Designing a nanobody against RCC1 and BTB domain-containing protein 1-like

The target is RCC1 and BTB domain-containing protein 1-like from Cloeon dipterum, possibly a single domain of it.

Target sequence: MRCAVFRAMFLGNWKESNESEQIIEHHSYDAFFAFLKYFYTNEVDLQSDLALELFALAHFYQMTDLQKECLKIIKRGVTVENAASIYDKAVLLAAEELKELVLKFCMEHLAGIVNSDGFKLWNGDVAKDFVLHAAQQGAFKK

Starting nanobody, numbered sequentially: DVQLVESGGGLVQPGGSLRLSCAASESTFSRSIVAWYRQGPGEQRELVAVIDSGGNPAYADSVKGRFTISRDNAKNMVYLLMSNLRPEDTAVYYCNRLLREPWGQGTQVTVSS

This is the structural model for those sequences.
Amino acid sequence: MRCAVFRAMFLGNWKESNESEQIIEHHSYDAFFAFLKYFYTNEVDLQSDLALELFALAHFYQMTDLQKECLKIIKRGVTVENAASIYDKAVLLAAEELKELVLKFCMEHLAGIVNSDGFKLWNGDVAKDFVLHAAQQGAFKK
Amino acid sequence: DVQLVESGGGLVQPGGSLRLSCAASESTFSRSIVAWYRQGPGEQRELVAVIDSGGNPAYADSVKGRFTISRDNAKNMVYLLMSNLRPEDTAVYYCNRLLREPWGQGTQVTVSS
């Protein structure tokens, strides 16, 4: 939990511009602390908590490299039980890359997804968004 | 469970201003990342502003430059100052820890000409 270790490990992914480094420094405490908690506790609720929170921060604060790392973690943790909930959050964030990732998984496991608790909690707008994007990728043959 | 109470909504004319409040009952709220969301008539709920534990804000493009999120950790309060309001800002506004459930009742903001 040393600032020097934090900067070495975390800021190495965002050495693209001077402004990006300043933004990362101010917001990196929350993002890094959440990542560090995940890394050291070995306890992860990938369905709902750490990786998605980190992704939301990275997305809203435009930390592109952290965004990509979070997407890798989320991709490893997507399940039939959590994919619908993750899709709902991707819509909430207007996070197209996350939405595309989860959509692909949902299409591959559609029967399980429609029976999941997360799917039952979708409002009509999320369901419409899902169906339209799935149709564009060939989920429903004409 | 942390209880979050939204308040400060109301009817306002276009171009007007309004300040929403989000009150929490627990001190751990000061270490949380807090977000304001909104859901307009027939629209998806969307995240509009975020503030981290250090007070650093971020905004959706649709509200950038018009809305200001702030926090007072001593009082466990988060605020959303909305300026230059438009009819499109009409919505129920919710506050919550980032990406957490459940949702509160929200506070209605109506911008009418």
């Amino acid at each position: 939990m040393r600032c020097a270790v934090f900067r070495a490990m975390f800021l190495g992914n965002w050495k693209e511009s001077n402004e990006s480094e300043q933004i990362i420094e101010h917001h990196s405490y929350d993002a890094f602390f959440a990542f560090l908690k995940y890394f050291y506790t070995n306890e992860v609720d990938l369905q709902s908590d750490l990786a998605l929170e980190l992704f939301a921060l990275a997305h809203f604060y435009q930390m592109t490299d952290l965004q990509k790392e979070c997407l890798k973690i989320i991709k490893r943790g997507v399940t039939v039980e959590n994919a619908a909930s993750i899709y709902d959050k991707a819509v909430l964030l207007a996070a197209e890359e996350l939405k595309e990732l989860v959509l692909k998984f949902c299409m591959e496991h559609l029967a399980g997804i429609v029976n999941s608790d997360g799917f039952k909690l979708w409002n009509g707008d999320v369901a419409k968004d899902f169906v339209l994007h799935a149709a564009q990728q060939g989920a429903f043959k004409k | 469970d942390v209880q979050l109470v939204e308040s400060g909504g109301g009817l306002v004319q276009p171009g007007g201003s309004l300040r929403l409040s989000c009150a929490a009952s627990e001190s751990t709220f000061s270490r949380s990342i807090v977000a304001w969301y909104r859901q307009g008539p027939g629209e998806q709920r969307e995240l509009v502003a975020v503030i981290d534990s250090g007070g650093n804000p971020a905004y959706a493009d649709s509200v950038k430059g018009r809305f200001t999120i702030s926090r007072d950790n001593a009082k466990n309060m988060v605020y959303l100052l909305m300026s230059n309001l438009r009819p499109e800002d009409t919505a129920v506004y919710y506050c919550n820890r980032l990406l957490r459930e459940p949702w509160g009742q929200g506070t209605q903001v109506t911008v009418s000409s």

All structures and binding outcomes here come from computation, and none has been measured.

1. The binder's Ile33, in CDR1, rests against target Leu57. What does Ile33Met do? Prediction: The mutation is computed to be unfavorable, and the starting design stays. No reliable binding arrangement emerges. Methionine is also hydrophobic, but its long, flexible chain may fit less well than branched isoleucine.

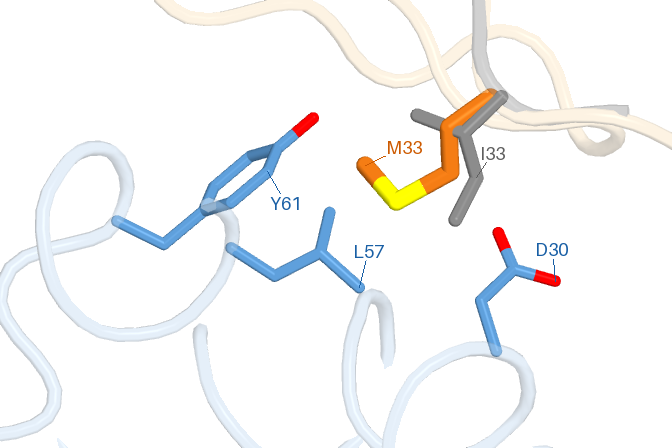
Ile33Met near target Leu57 and Tyr61, with the old side chain gray, the new one orange and target residues blue. In every panel, a dashed line is a polar contact in that particular model; only those that persist from model to model count as bonds in the text.

2. In CDR3, the binder's Arg100 forms a salt bridge with target Glu53. How does Arg100His fare? Prediction: Predicted affinity decreases, so arginine stays. The complex cannot be modelled with confidence. Histidine, shorter and mostly uncharged, is probably a poor partner for the glutamate.

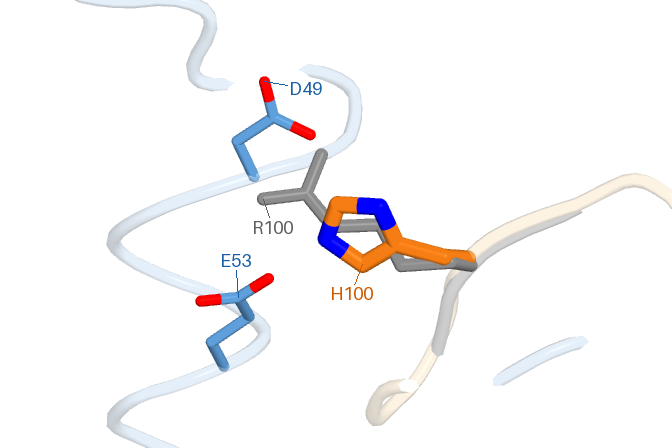
Arg100His overlaid on the earlier complex, near target Asp49 and Glu53.

3. In the binder's CDR2, Ile51 has no stable target contact and Asp52 grazes target Tyr61. What follows from Ile51Thr with Asp52Tyr? Prediction: Predicted affinity is essentially unchanged, and neither is kept. Thr51 makes no lasting contact. Tyr52 hydrogen-bonds to the backbone of target Ala8, Met9 and Phe10 and touches Met9 and Asn13, while binder Asn56 gains a backbone hydrogen bond with Ala8. Added contacts need not bring a gain.

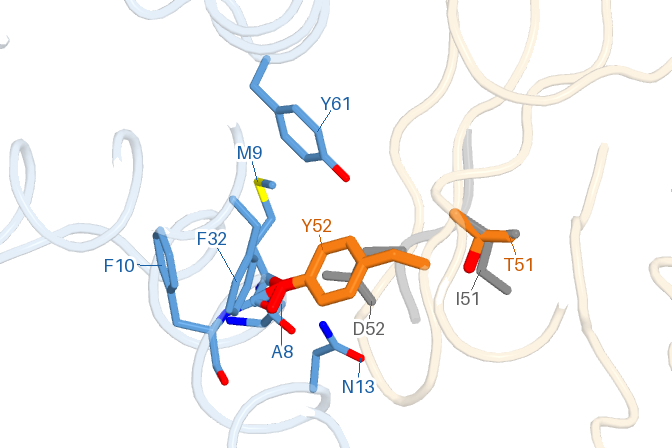
Ile51Thr and Asp52Tyr, with target Ala8, Met9, Phe10 and Asn13.

4. What happens when Arg100Leu replaces the binder's partner for target Glu53? Prediction: The change is computed to be unfavorable and is dropped. The binder's placement becomes uncertain. Leucine cannot form a salt bridge, which again suggests that the charge matters.

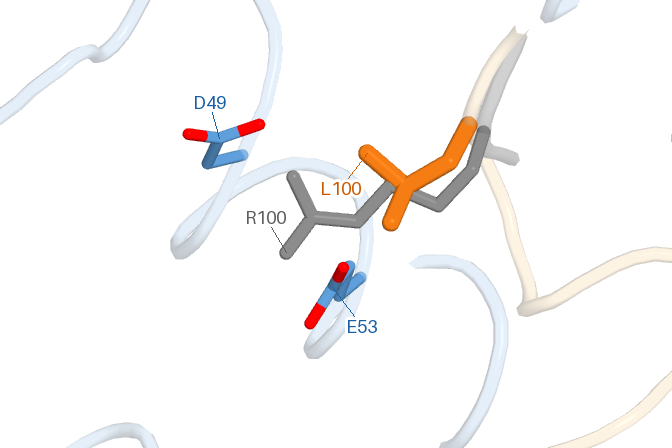
Arg100Leu overlaid on the earlier complex, near target Asp49 and Glu53.

5. Beside the binder's salt-bridging Arg100, Glu101 has no consistent target contact. How does Arg100His fare together with Glu101Tyr? Prediction: The pair is computed to be neutral and is not kept. His100 finds no stable partner, while Tyr101 hydrogen-bonds to target Asp88. In the framework, Gln44 loses target Val91 and Leu47 loses its backbone hydrogen bond with target Leu92. Since Arg100His alone is unfavorable, Glu101Tyr appears to compensate.

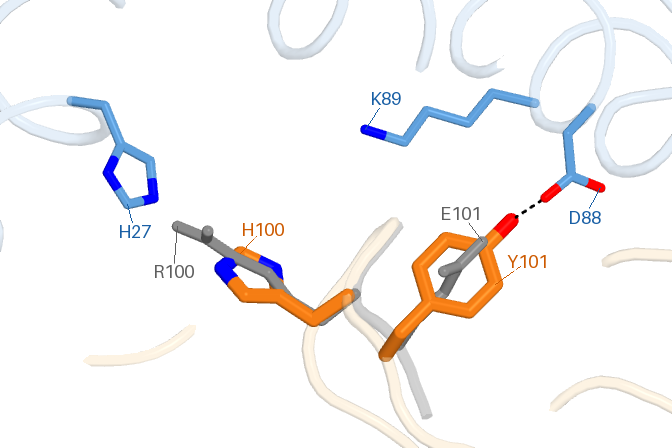
Arg100His and Glu101Tyr, with target His27, Asp88 and Lys89.

6. The binder's Asp52 only brushes target Tyr61. What does Asp52Val do? Prediction: Predicted affinity increases greatly, making this the best design so far. Val52 sits against Tyr61. A small hydrophobic side chain probably suits this largely nonpolar patch better than a charge that is costly to strip of water.

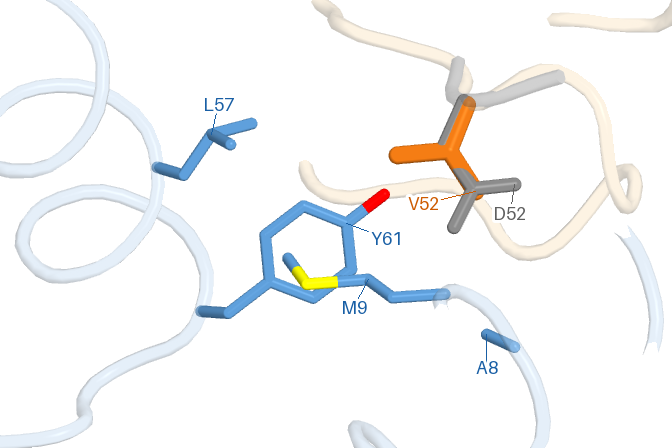
Asp52Val, with target Ala8, Met9, Leu57 and Tyr61.

7. In the Val52 design, binder Ile33 touches target Ser28 and Leu57. What is the effect of Ile33Gln? Prediction: It is computed to be strongly unfavorable, so isoleucine stays. Gln33 keeps only Leu57, the binder shifts, and its Leu99 loses target Glu53. Together with the methionine result, this suggests a need for a compact, branched hydrophobic residue.

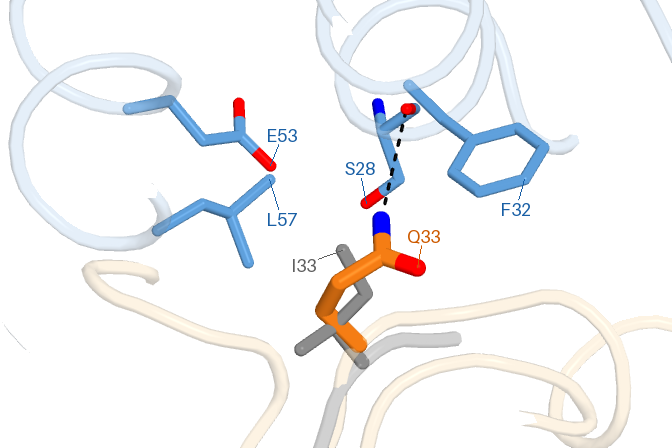
Ile33Gln, with target Ser28, Phe32, Glu53 and Leu57.

8. The binder's Asn56, in CDR2, touches target Ala8 and has a backbone hydrogen bond to Tyr61. Its Leu98, in CDR3, lies against target Ala56 and Leu57. What do Asn56Lys and Leu98Asn do together? Prediction: Predicted affinity decreases sharply, and both are discarded. No dependable complex is found. Either the added charge or the lost hydrophobic side chain could be responsible.

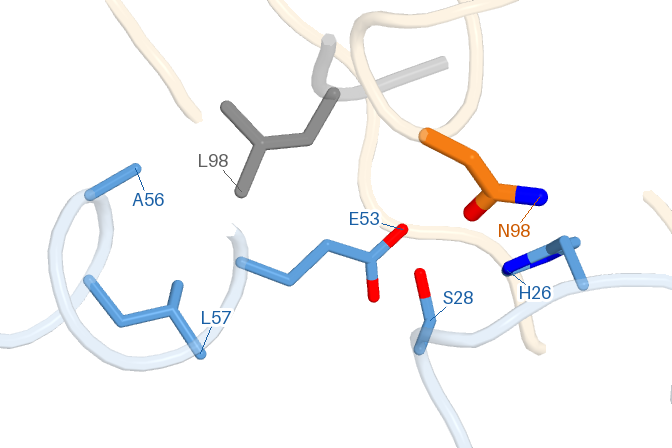
Leu98Asn overlaid on the earlier complex, near target Glu53, Ala56 and Leu57.

9. In the binder's CDR2, Gly54 skims target Gly12 and Asn13, and Ala58 contacts target Phe60 and Tyr61. How does Gly54Ser with Ala58Phe fare? Prediction: The pair is computed to be unfavorable and is dropped. Ser54 hydrogen-bonds to the backbone of target Met9 and Phe10, and Phe58 adds Phe10 to its contacts. However, the binder moves: Asn56 trades its hydrogen bond to Tyr61 for one to the Met9 backbone, and Leu98 leaves target Ala56 and Leu57. The new contacts may not repay those losses.

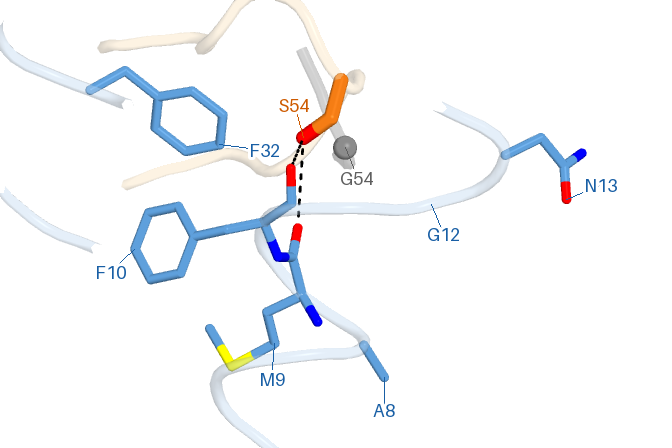
Gly54Ser, with target Met9, Phe10, Gly12 and Asn13.

10. The binder's Pro57, in CDR2, makes only slight contact with target Tyr61. What does Pro57Gly do? Prediction: Predicted affinity increases, and Gly57 joins Val52 in the best design so far. Glycine also just grazes Tyr61, and Val52 loses its contact with that ring, so contacts do not explain the gain. Glycine may permit a backbone shape that other residues resist.

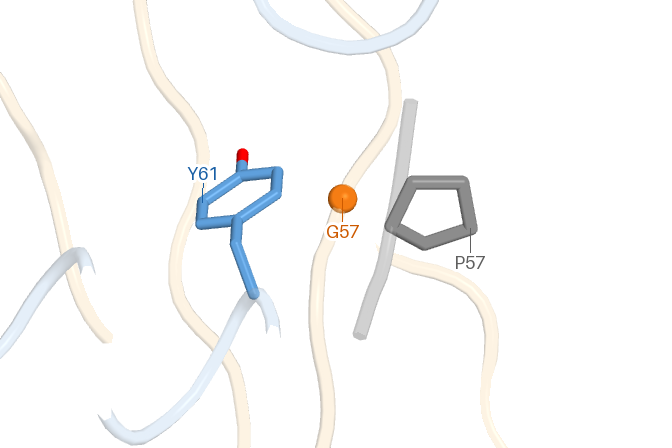
Pro57Gly beside target Tyr61.

11. With binder Gly57 at the edge of target Tyr61, what comes of Gly57Leu? Prediction: The mutation is computed to be highly unfavorable, and glycine stays. The model finds no convincing placement. Leucine may crowd the site or restrict the loop.

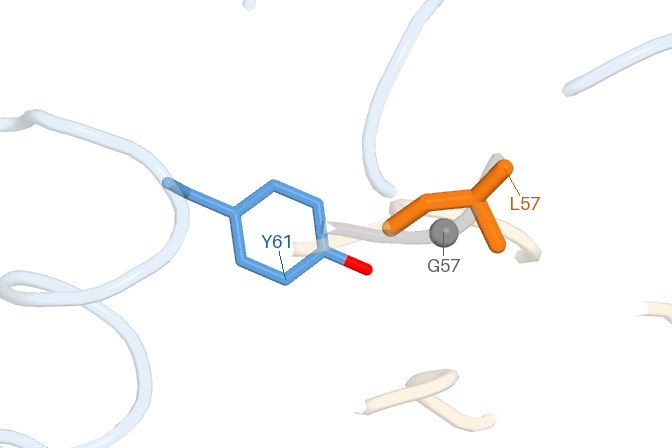
Gly57Leu overlaid on the earlier complex, near target Tyr61.

12. How does Gly57Arg fare at the same lightly touching position? Prediction: Again predicted affinity decreases steeply, with no trustworthy complex, and glycine is retained. Similar results for charged and hydrophobic side chains point toward size or backbone freedom as the cause.

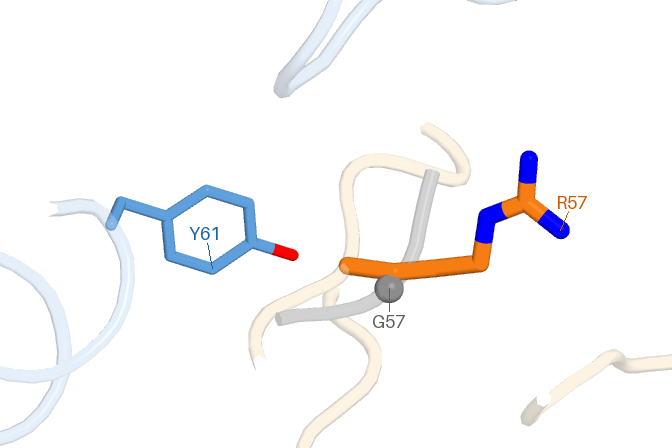
Gly57Arg overlaid on the earlier complex, near target Tyr61.

13. The binder's Val52 now rests against target Phe10. What does Val52Asp, restoring the original residue, do? Prediction: It is computed to be very unfavorable, so valine stays. Asp52 touches target Met9 instead, and binder Ala60 gains contact with target Phe60. The result supports the inference that this patch disfavors a negative charge.

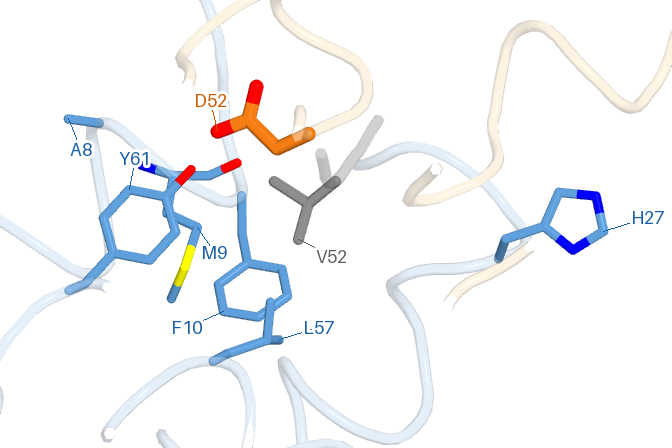
Val52Asp, with target Met9, Phe10 and Tyr61.

14. Gly57Ala adds just a methyl group where the binder brushes target Tyr61. What is the effect? Prediction: Predicted affinity decreases, though less than with leucine or arginine, and glycine remains. Ala57 still grazes Tyr61, but binder Arg31 loses target His26 and Val52 loses target Phe10. Even a small side chain may alter how the loops settle.

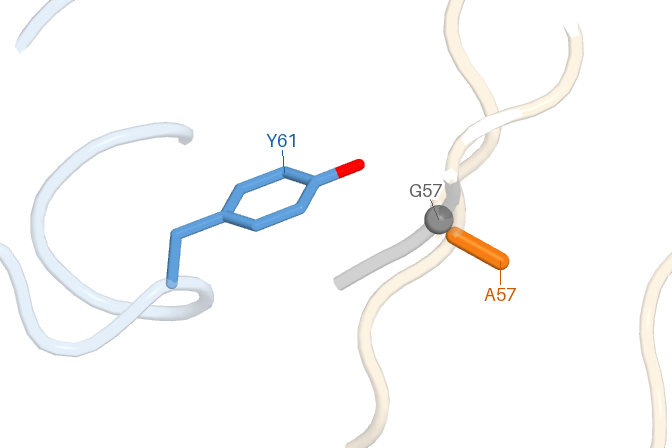
Gly57Ala beside target Tyr61.

15. The binder's Ser30, in CDR1, lightly touches target His26, and its Leu98 contacts target Ala56 and Leu57. What do Ser30Tyr and Leu98Phe do together? Prediction: The combination is computed to be unfavorable and is set aside. Tyr30 reaches target Ile23, and Phe98 keeps the leucine's partners. Binder Val52 regains Tyr61 and Arg97 forms a salt bridge with target Glu25, but Arg31 loses His26 and Leu99 loses target Leu52 and Leu93. Either ring might disturb its neighbors.

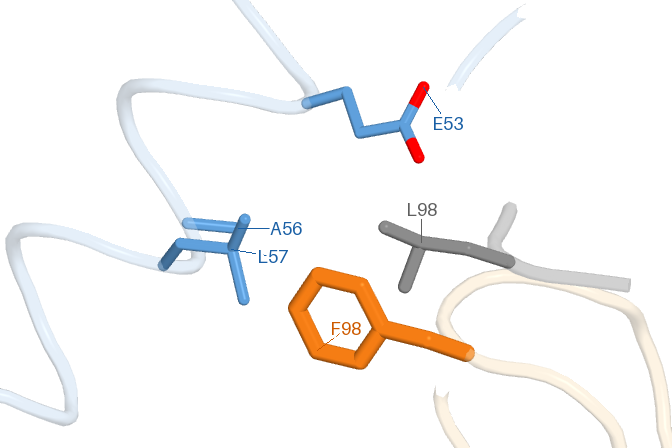
Leu98Phe, with target Glu53, Ala56 and Leu57.

16. In the binder's CDR2, Val50 lies against target Phe60, and Gly54 skims target Phe10, Gly12 and Asn13. How does Val50Pro with Gly54Tyr fare? Prediction: Predicted affinity increases, and both enter the best design so far. Pro50 keeps the Phe60 contact, while Tyr54 extends to target Ile23. Added hydrophobic contact or a stiffer backbone could help, but neither mutation is tested alone.

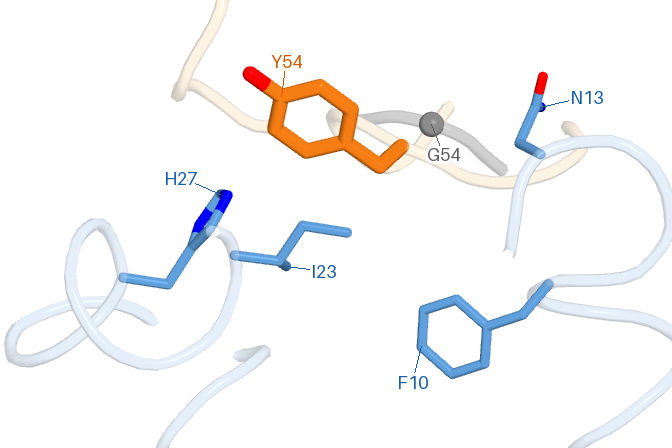
Gly54Tyr, with target Phe10, Asn13, Ile23 and His27.

17. The binder's Gly55, in CDR2, lies at the fringe of target Met9, Phe10 and Asn13. What does Gly55Arg do? Prediction: The change is computed to be unfavorable and is not kept. The binder shifts, and Arg55 finds no lasting partner. A long, charged side chain may not fit this part of the loop.

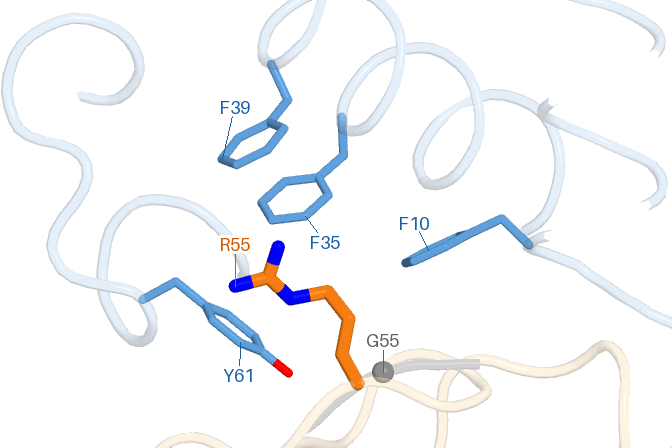
Gly55Arg, with target Phe10, Phe35, Phe39 and Tyr61.

18. The binder's Val52 now contacts target Met9, Phe10 and Tyr61. What follows from Val52Ile? Prediction: Predicted affinity stays about level, and valine is retained. Ile52 touches Phe10 and Tyr61 and has a backbone hydrogen bond to Tyr61, but no longer meets Met9. Either branched hydrophobic residue seems to suit the site.

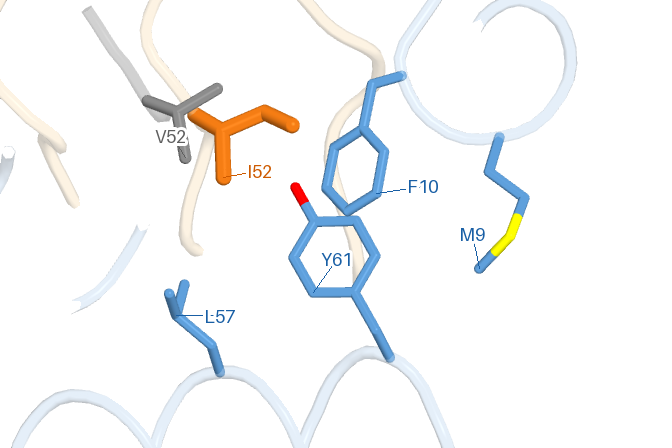
Val52Ile, with target Met9, Phe10, Leu57 and Tyr61.

The best design overall comes from step 16 and carries Val50Pro, Asp52Val, Gly54Tyr and Pro57Gly, all in CDR2. Its predicted affinity is far above that of the start, and its interface is modelled with moderate confidence.

Final sequence: DVQLVESGGGLVQPGGSLRLSCAASESTFSRSIVAWYRQGPGEQRELVAPIVSYGNGAYADSVKGRFTISRDNAKNMVYLLMSNLRPEDTAVYYCNRLLREPWGQGTQVTVSS

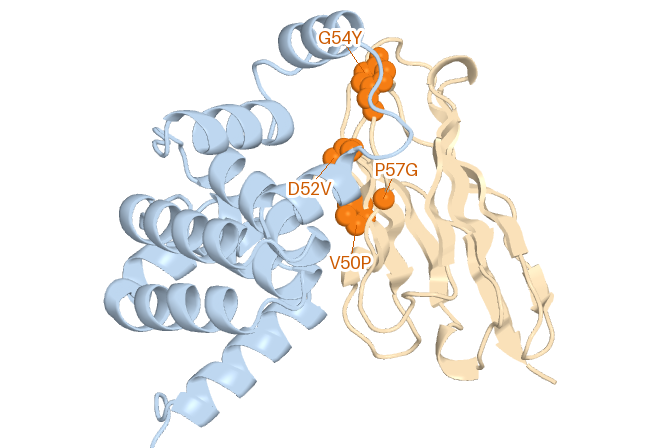
The final complex, with the target pale blue, the binder pale orange and side chains that differ from the start as orange spheres.

The predictions favor a largely hydrophobic interface. In the binder, that means valine or isoleucine at 52, against target Phe10 and Tyr61, and isoleucine at 33, against target Leu57. They also favor glycine at 55 and 57, arginine at 100 to pair with target Glu53, and Pro50 with Tyr54 as a pair, contacting target Phe60 and Ile23.

Other binder residues carry the modelled interface without being tested singly. Asn56 and Ala58 meet target Tyr61, Leu98 covers target Ala56 and Leu57, and Leu99 reaches target Leu52 and Leu93. Framework residues Tyr37, Arg45, Leu47 and Trp103 gather around target Leu92. Binder Glu101 remains close to the like-charged target Asp88, where tyrosine may help.

The predictions argue against aspartate at binder position 52, methionine or glutamine at 33, arginine at 55, anything tried besides glycine at 57, and giving up the Arg100 salt bridge without compensation. They also caution against gaining new contacts at the cost of those made by Leu98 and Leu99.